# A nanobody against an McjB domain protein

The target is the microcin J25-processing protein McjB C-terminal domain-containing protein from Actinomycetes.

Target sequence: MSSPETLFAADRPPLSLRLAARLAVAVALPVAHLPPRRIRLLLSMVRRGAAPATYRQAQAARSAVITVSLTCAGKGCLPRSIATALLCRLHGRWPTWRTGVRTGPFGAHAWVEAEGRAVDEGEQVLAFRPLITVEPRRP

Starting nanobody, numbered sequentially along the chain: EVQLVESGGGLVQPGGSLTLSCAASGFTISDYLMAWYRQAPGKKRELVAFIYIGGRTEYMDSVKGRFTISRDNAKNSVYLQMNSLRAEDTAVYYCAALSLLSFDQSWGQGTLVTVSS

Computed backbone of the complex, before any changes:
Amino acid sequence: MSSPETLFAADRPPLSLRLAARLAVAVALPVAHLPPRRIRLLLSMVRRGAAPATYRQAQAARSAVITVSLTCAGKGCLPRSIATALLCRLHGRWPTWRTGVRTGPFGAHAWVEAEGRAVDEGEQVLAFRPLITVEPRRP
Amino acid sequence: EVQLVESGGGLVQPGGSLTLSCAASGFTISDYLMAWYRQAPGKKRELVAFIYIGGRTEYMDSVKGRFTISRDNAKNSVYLQMNSLRAEDTAVYYCAALSLLSFDQSWGQGTLVTVSS
Repeated sequence: MSSPETLFAADRPPLSLRLAARLAVAVALPVAHLPPRRIRLLLSMVRRGAAPATYRQAQAARSAVITVSLTCAGKGCLPRSIATALLCRLHGRWPTWRTGVRTGPFGAHAWVEAEGRAVDEGEQVLAFRPLITVEPRRP
Repeated sequence: EVQLVESGGGLVQPGGSLTLSCAASGFTISDYLMAWYRQAPGKKRELVAFIYIGGRTEYMDSVKGRFTISRDNAKNSVYLQMNSLRAEDTAVYYCAALSLLSFDQSWGQGTLVTVSS
């Protein structure tokens, strides 16, 4: 078990989490090409049975996704958010998944929330009005 | 090539009506969020009306009840019906499209609406 103080370590997530993240990304990339209505439907089905994710769970999942995928580390916020949610689901959890629009200037973004907070997003996310939300169901 | 071309702008008296059209080419609007924005001289561009992929609409407060956004996916076009026009509605009106698949956006060149006696 590596020390929490090992700041130089390039591979922070464990191997099992990185493998799970790769699988989540492999699914999320093609799913991100679906119409938003179908993405919402698919994620709503997948979320069934999952408890709400904690902030730390969602953050760890998001970080693992970024670690294994250049698309998700960069401009691919939609596949990043989908992969993050799917990775949480593999651990029985679901973050609130959102896409939204900003009207000045016009733009779109996708992100996840846990415990009422956007996970590792800048303050700019506050300008986005949610359009599509897939939140965890209560047990 | 994605293009949006607005038409239907012009000079109209207060209380009059006008219909703006936005014809899209190079993509199918059925999978896009569509909006009308306007920019009056010396002001920031502002949202006027917004139509979701599923057909739900939203309007800025000052145009509610007077303006109607609609889409015709068969004609690949978006419309803005403007009724009970006021001087403060004078602006260049822009059609905008936003892809939820790639998050790319496209803008038309704008059409001028002047409301004056």

All structures and binding outcomes here are computed predictions, not measurements.

## CDR3 around target F106

Problem. The binder's E58 forms a salt bridge with target R129, A97 grazes target F106, and L98 rests on target F106, G107 and A108. If we change E to S at position 58, A to F at position 97 and L to R at position 98, do we lose affinity?

Solution. Yes, predicted affinity falls sharply, and no reliable pose emerges. Losing the salt bridge and burying a charge may both contribute.

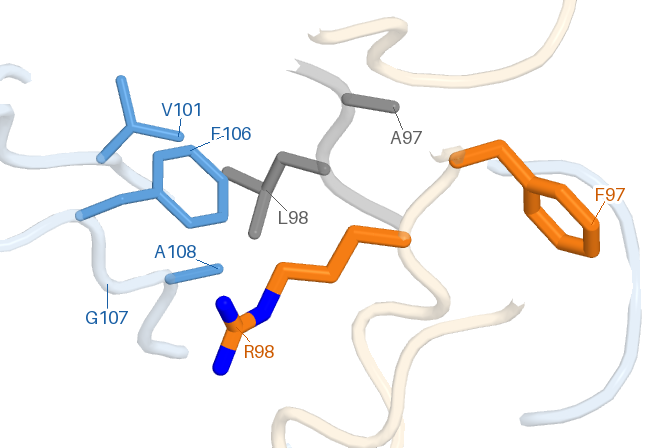
L to R at position 98 and A to F at position 97 (old side chains gray, new orange), beside target F106 and A108 (blue). Each close-up shows one of several predicted models, with close polar atoms joined by dashes; the description keeps to bonds found in a majority of the models.

Problem. Binder A96 and Q105 contact target F106, Q105 also through a backbone hydrogen bond, while L101 brushes target P36 and L78. Does changing A to H at position 96, L to Y at position 101 and Q to D at position 105 affect binding at all?

Solution. Yes, it greatly weakens predicted binding, leaving the pose uncertain. Histidine and aspartate may be poor neighbours for the greasy target F106.

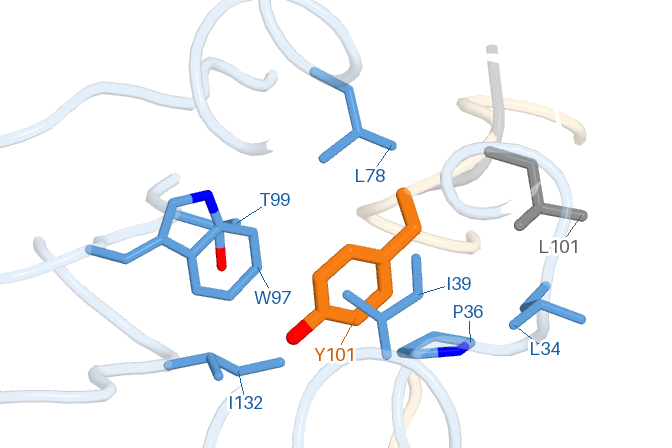
L to Y at position 101, with target P36, I39 and L78.

Problem. Binder L98 covers target F106 to A108, and binder F103 lies against target C77, L78 and A108 to A110. What is the likely effect of L to V at position 98 and F to V at position 103?

Solution. A large predicted loss, with no dependable pose. Valine may be too short at either site.

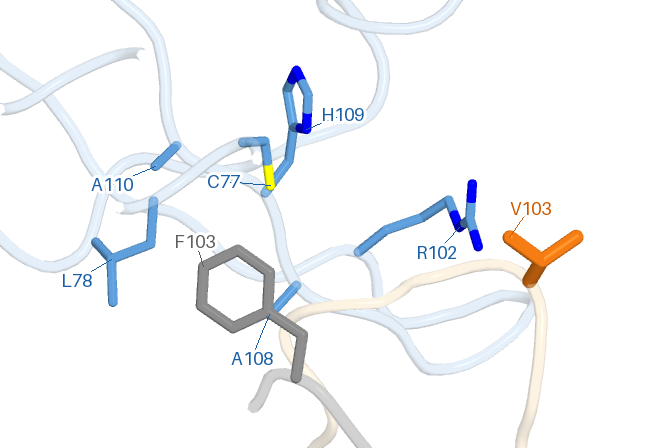
F to V at position 103, overlaid on the parent pose near target C77, L78 and H109.

## CDR2 and the strand at target L131

Problem. Binder I53 and R56 make no lasting target contact. If we change I to L at position 53 and R to I at position 56, do we lose affinity?

Solution. No, predicted affinity rises greatly, and this variant becomes the parent sequence. I56 meets target L131, while L53 stays free. Binder L33 and A35 gain contact with target F106, and F50 trades it for target R129. Isoleucine plausibly adds hydrophobic contact while removing a positive charge near that arginine.

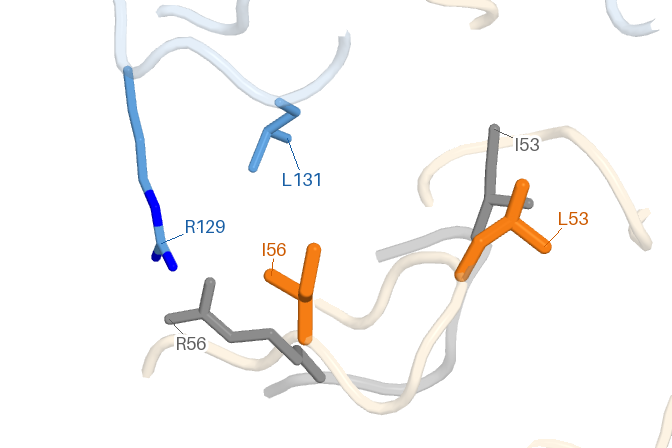
R to I at position 56 and I to L at position 53, in the new pose near target R129 and L131.

Problem. Binder L33 touches target V101 and F106, and binder F50 touches target V101, T103, R129 and L131. Does changing L to F at position 33 and F to L at position 50 do anything to binding?

Solution. Yes, modelled binding is much weaker. Without a trustworthy pose, the contacts offer no explanation.

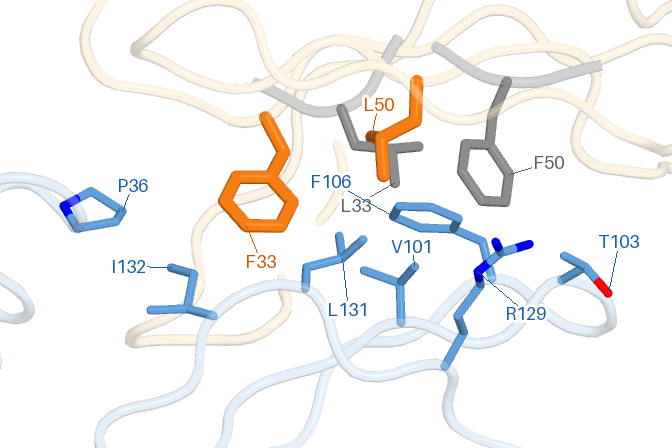
L to F at position 33 and F to L at position 50, with target V101, F106 and L131.

## The CDR3 tip

Problem. Binder L98 sits on target V101 and F106 to A108, L100 on target L131, and L101 on target P36. What should follow from L to A at position 98, L to T at position 100 and L to F at position 101?

Solution. A large predicted loss. The pose shifts: A98 retains target F106 and G107, T100 makes a backbone hydrogen bond with target L78, and F101 reaches target A32, H33 and P79. Binder Q105 loses its hydrogen bond. The new contacts apparently cannot replace the leucines' packing.

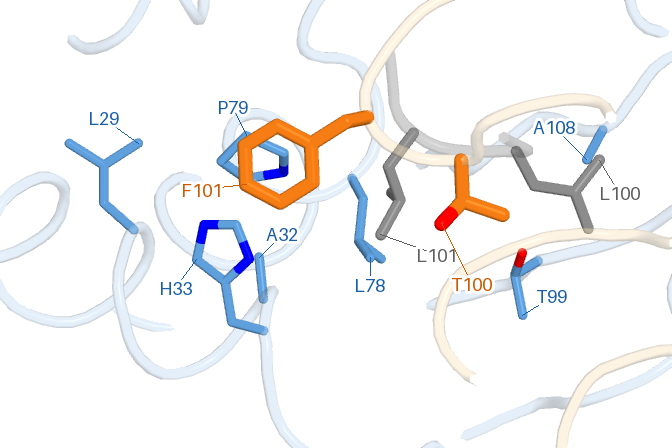
L to F at position 101 and L to T at position 100, in the new pose near target H33 and L78.

Problem. Binder I56 contacts target L131, L98 covers target V101 and F106 to A108, and S99 skims target A108. If we change I to D at position 56, L to W at position 98 and S to W at position 99, does affinity drop?

Solution. Yes, predicted affinity drops steeply, with no settled pose. The tryptophans may crowd the strand, and aspartate is a poor partner for leucine.

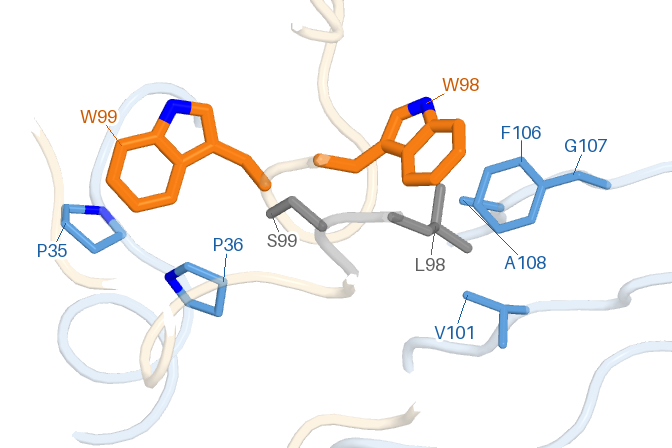
L to W at position 98 and S to W at position 99, near target F106 and A108.

Problem. Binder L100 leans on target L131. Does L to K at position 100 matter to binding?

Solution. Yes, this single replacement severely weakens predicted binding and leaves no credible pose. The hydrophobic site probably cannot accommodate a charge.

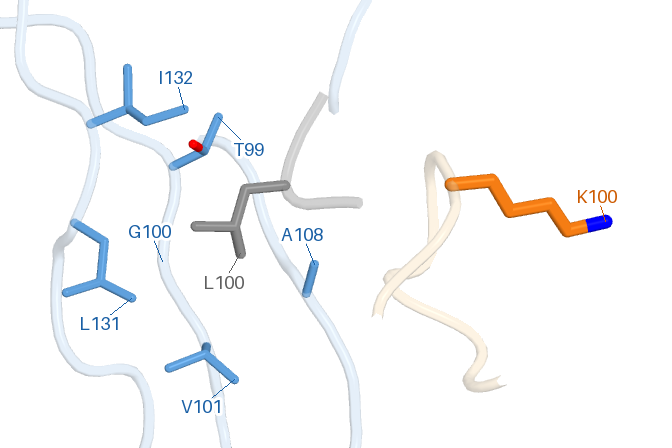
L to K at position 100, overlaid on the parent pose near target V101, L131 and I132.

Problem. Binder L33 contacts target V101 and F106, and binder L101 contacts target P36. What is the likely effect of L to P at position 33 and L to F at position 101?

Solution. Much weaker predicted binding, and an unresolved pose. Proline may distort CDR1, or phenylalanine may be too bulky.

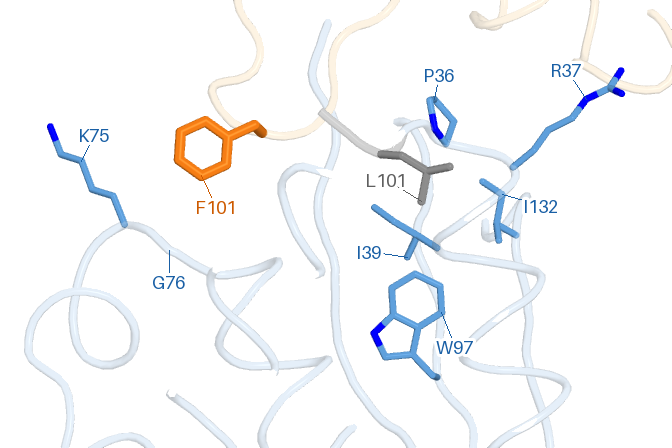
L to F at position 101, overlaid on the parent pose near target P36 and I39.

Problem. Binder L101 still rests on target P36. If we change L to T at position 101, do we lose affinity?

Solution. No, we gain predicted affinity, and this becomes the parent sequence. T101 keeps target P36 and adds I39 and L78, suggesting that a smaller side chain nestles better between these helices.

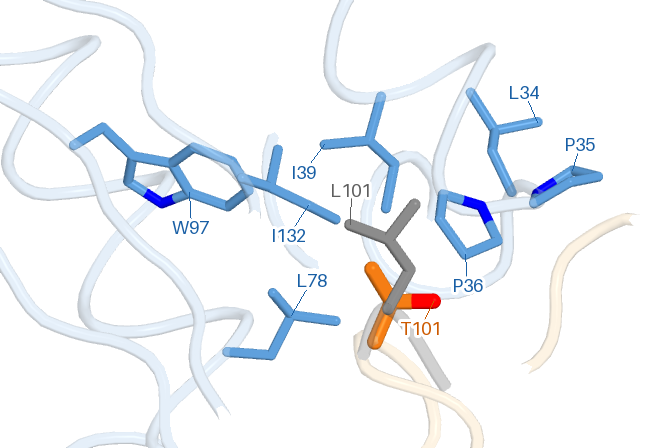
L to T at position 101, with target P36, I39 and L78.

Problem. Binder L53 grazes target R37, T101 contacts target P36, I39 and L78, and F103 contacts target C77, A108 and H109. Does changing L to S at position 53, T to W at position 101 and F to Y at position 103 alter binding?

Solution. Yes, computed binding is far weaker, with no clear pose. Tryptophan may overfill threonine's niche, though its effect is not isolated.

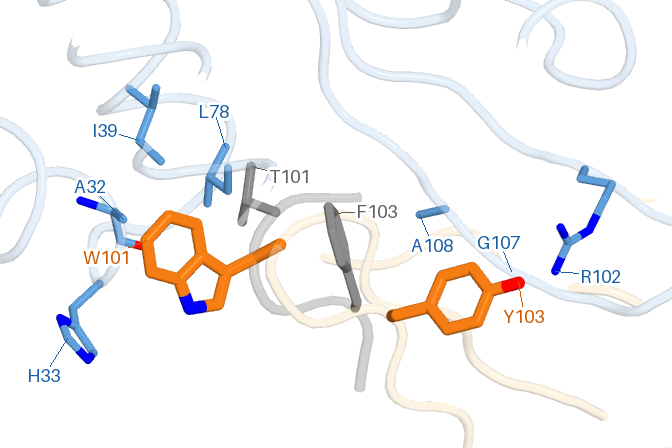
T to W at position 101 and F to Y at position 103, overlaid on the parent pose near target L78 and A108.

## CDR1, CDR2 and the flanks of CDR3

Problem. Binder Y52 lies on target L131, and T57 brushes target R129. What should we expect from Y to T at position 52 and T to Y at position 57?

Solution. A large predicted loss. T52 still reaches target L131, Y57 finds no stable partner, and binder L100 loses target V101. Threonine probably covers the leucine less well than a ring does.

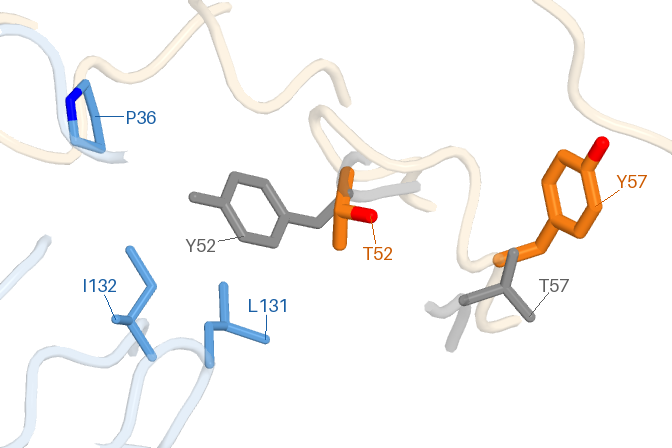
Y to T at position 52 and T to Y at position 57, with target P36 and L131.

Problem. Binder I56 now only skims target R129 and L131, while F103 contacts target C77, A108 and H109. If we change I to R at position 56 and F to M at position 103, do we lose affinity?

Solution. Yes, predicted affinity falls. M103 keeps the same partners, but R56 has no steady contact, and binder F50 loses target T103 and R129. Repulsion between the arginines is a possible cause.

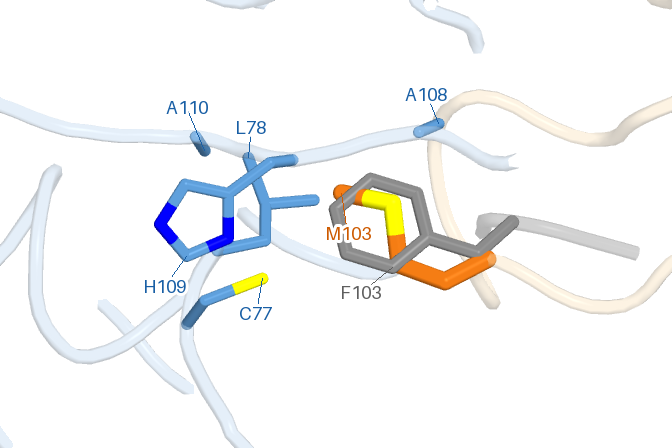
F to M at position 103, with target C77, A108 and H109.

Problem. Binder S30 grazes target R37, Y52 covers target L131, and A96 touches target F106. Does changing S to I at position 30, Y to A at position 52 and A to G at position 96 affect binding?

Solution. Yes, predicted binding weakens greatly. I30 still just grazes target R37, A52 scarcely reaches target L131, and G96 loses contact. The shortened side chains probably leave gaps.

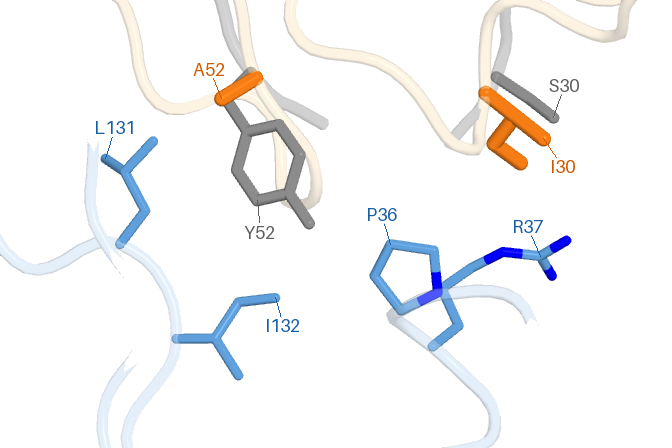
Y to A at position 52 and S to I at position 30, with target R37 and L131.

Problem. Binder F50 contacts target V101, T103, R129 and L131; binder F103 contacts target C77, A108 and H109; and Q105 hydrogen-bonds to the target's F106 backbone. What is the likely effect of F to I at position 50, F to M at position 103 and Q to S at position 105?

Solution. A predicted gain, giving a new parent sequence. I50 meets target F106, M103 adds target L78, and S105 loses the hydrogen bond. Binder Y52 gains one to target R129, and L53 reaches target P36. This repacking may outweigh the lost bond, but no single replacement can be credited.

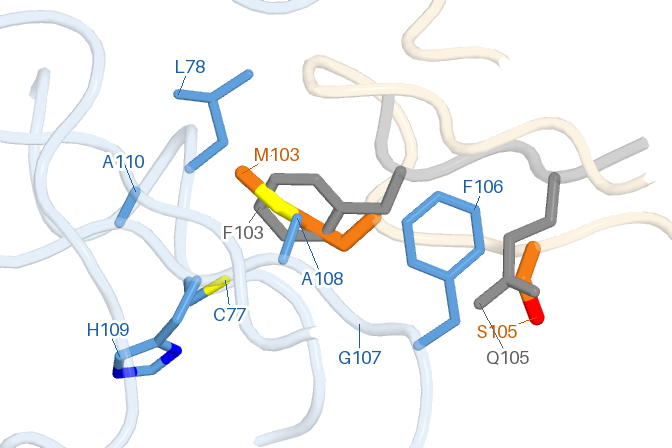
F to M at position 103 and Q to S at position 105, with target L78, F106 and H109.

Problem. Binder D31 forms a salt bridge with target R37, T101 touches target P36 and L78, and M103 touches target C77, L78, A108 and H109. If we change D to P at position 31, T to F at position 101 and M to F at position 103, do we lose affinity?

Solution. Yes, predicted affinity falls sharply. P31 has no steady contact, F101 moves onto target L34 to P36, and F103 adds target A110. The lost salt bridge and the bulk at position 101 are plausible causes.

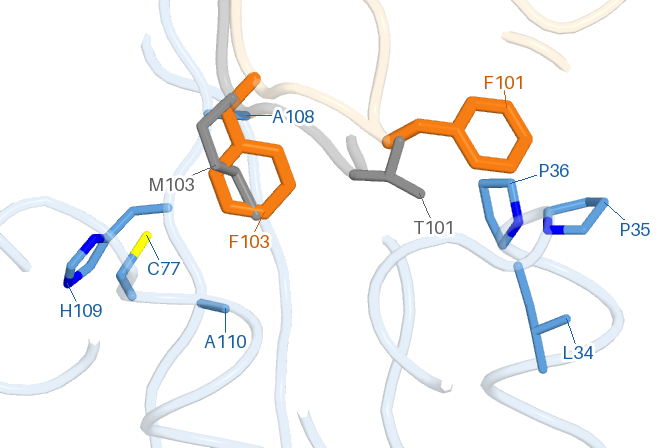
M to F at position 103 and T to F at position 101, with target P36, C77 and H109.

## The whole interface

The best design overall carries I50, L53, I56, T101, M103 and S105, and is predicted to bind far better than the start.

Its sequence: EVQLVESGGGLVQPGGSLTLSCAASGFTISDYLMAWYRQAPGKKRELVAIIYLGGITEYMDSVKGRFTISRDNAKNSVYLQMNSLRAEDTAVYYCAALSLTSMDSSWGQGTLVTVSS

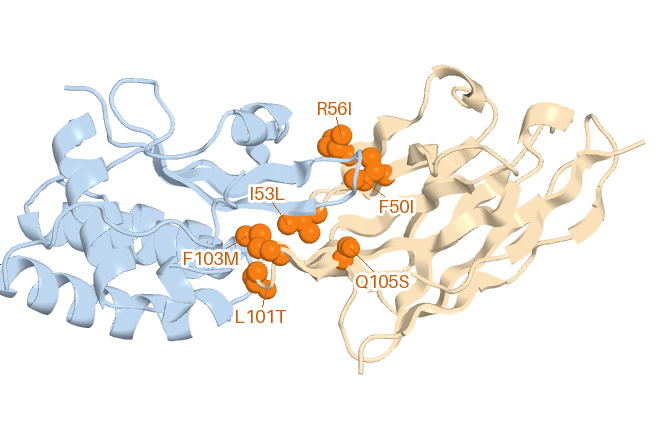
The final complex, with the target pale blue, the binder pale orange and the replaced side chains as orange spheres.

The predictions favor enclosing target F106 with the binder's small A35 and A96, aliphatic I50 and L98, and aromatic Y37 and W107. They favor binder L33, Y52 and L100 against target L131, with a nonpolar residue at position 56 nearby. Beside target L78, a compact T101 and a long hydrophobic residue at binder position 103 fit well, while acidic D31 and E58 pair with target R37 and R129.

They argue most directly against lysine at binder position 100. Aromatics at 101, smaller residues at 52 and replacements of L98 also look unfavorable, although each is seen only alongside other changes.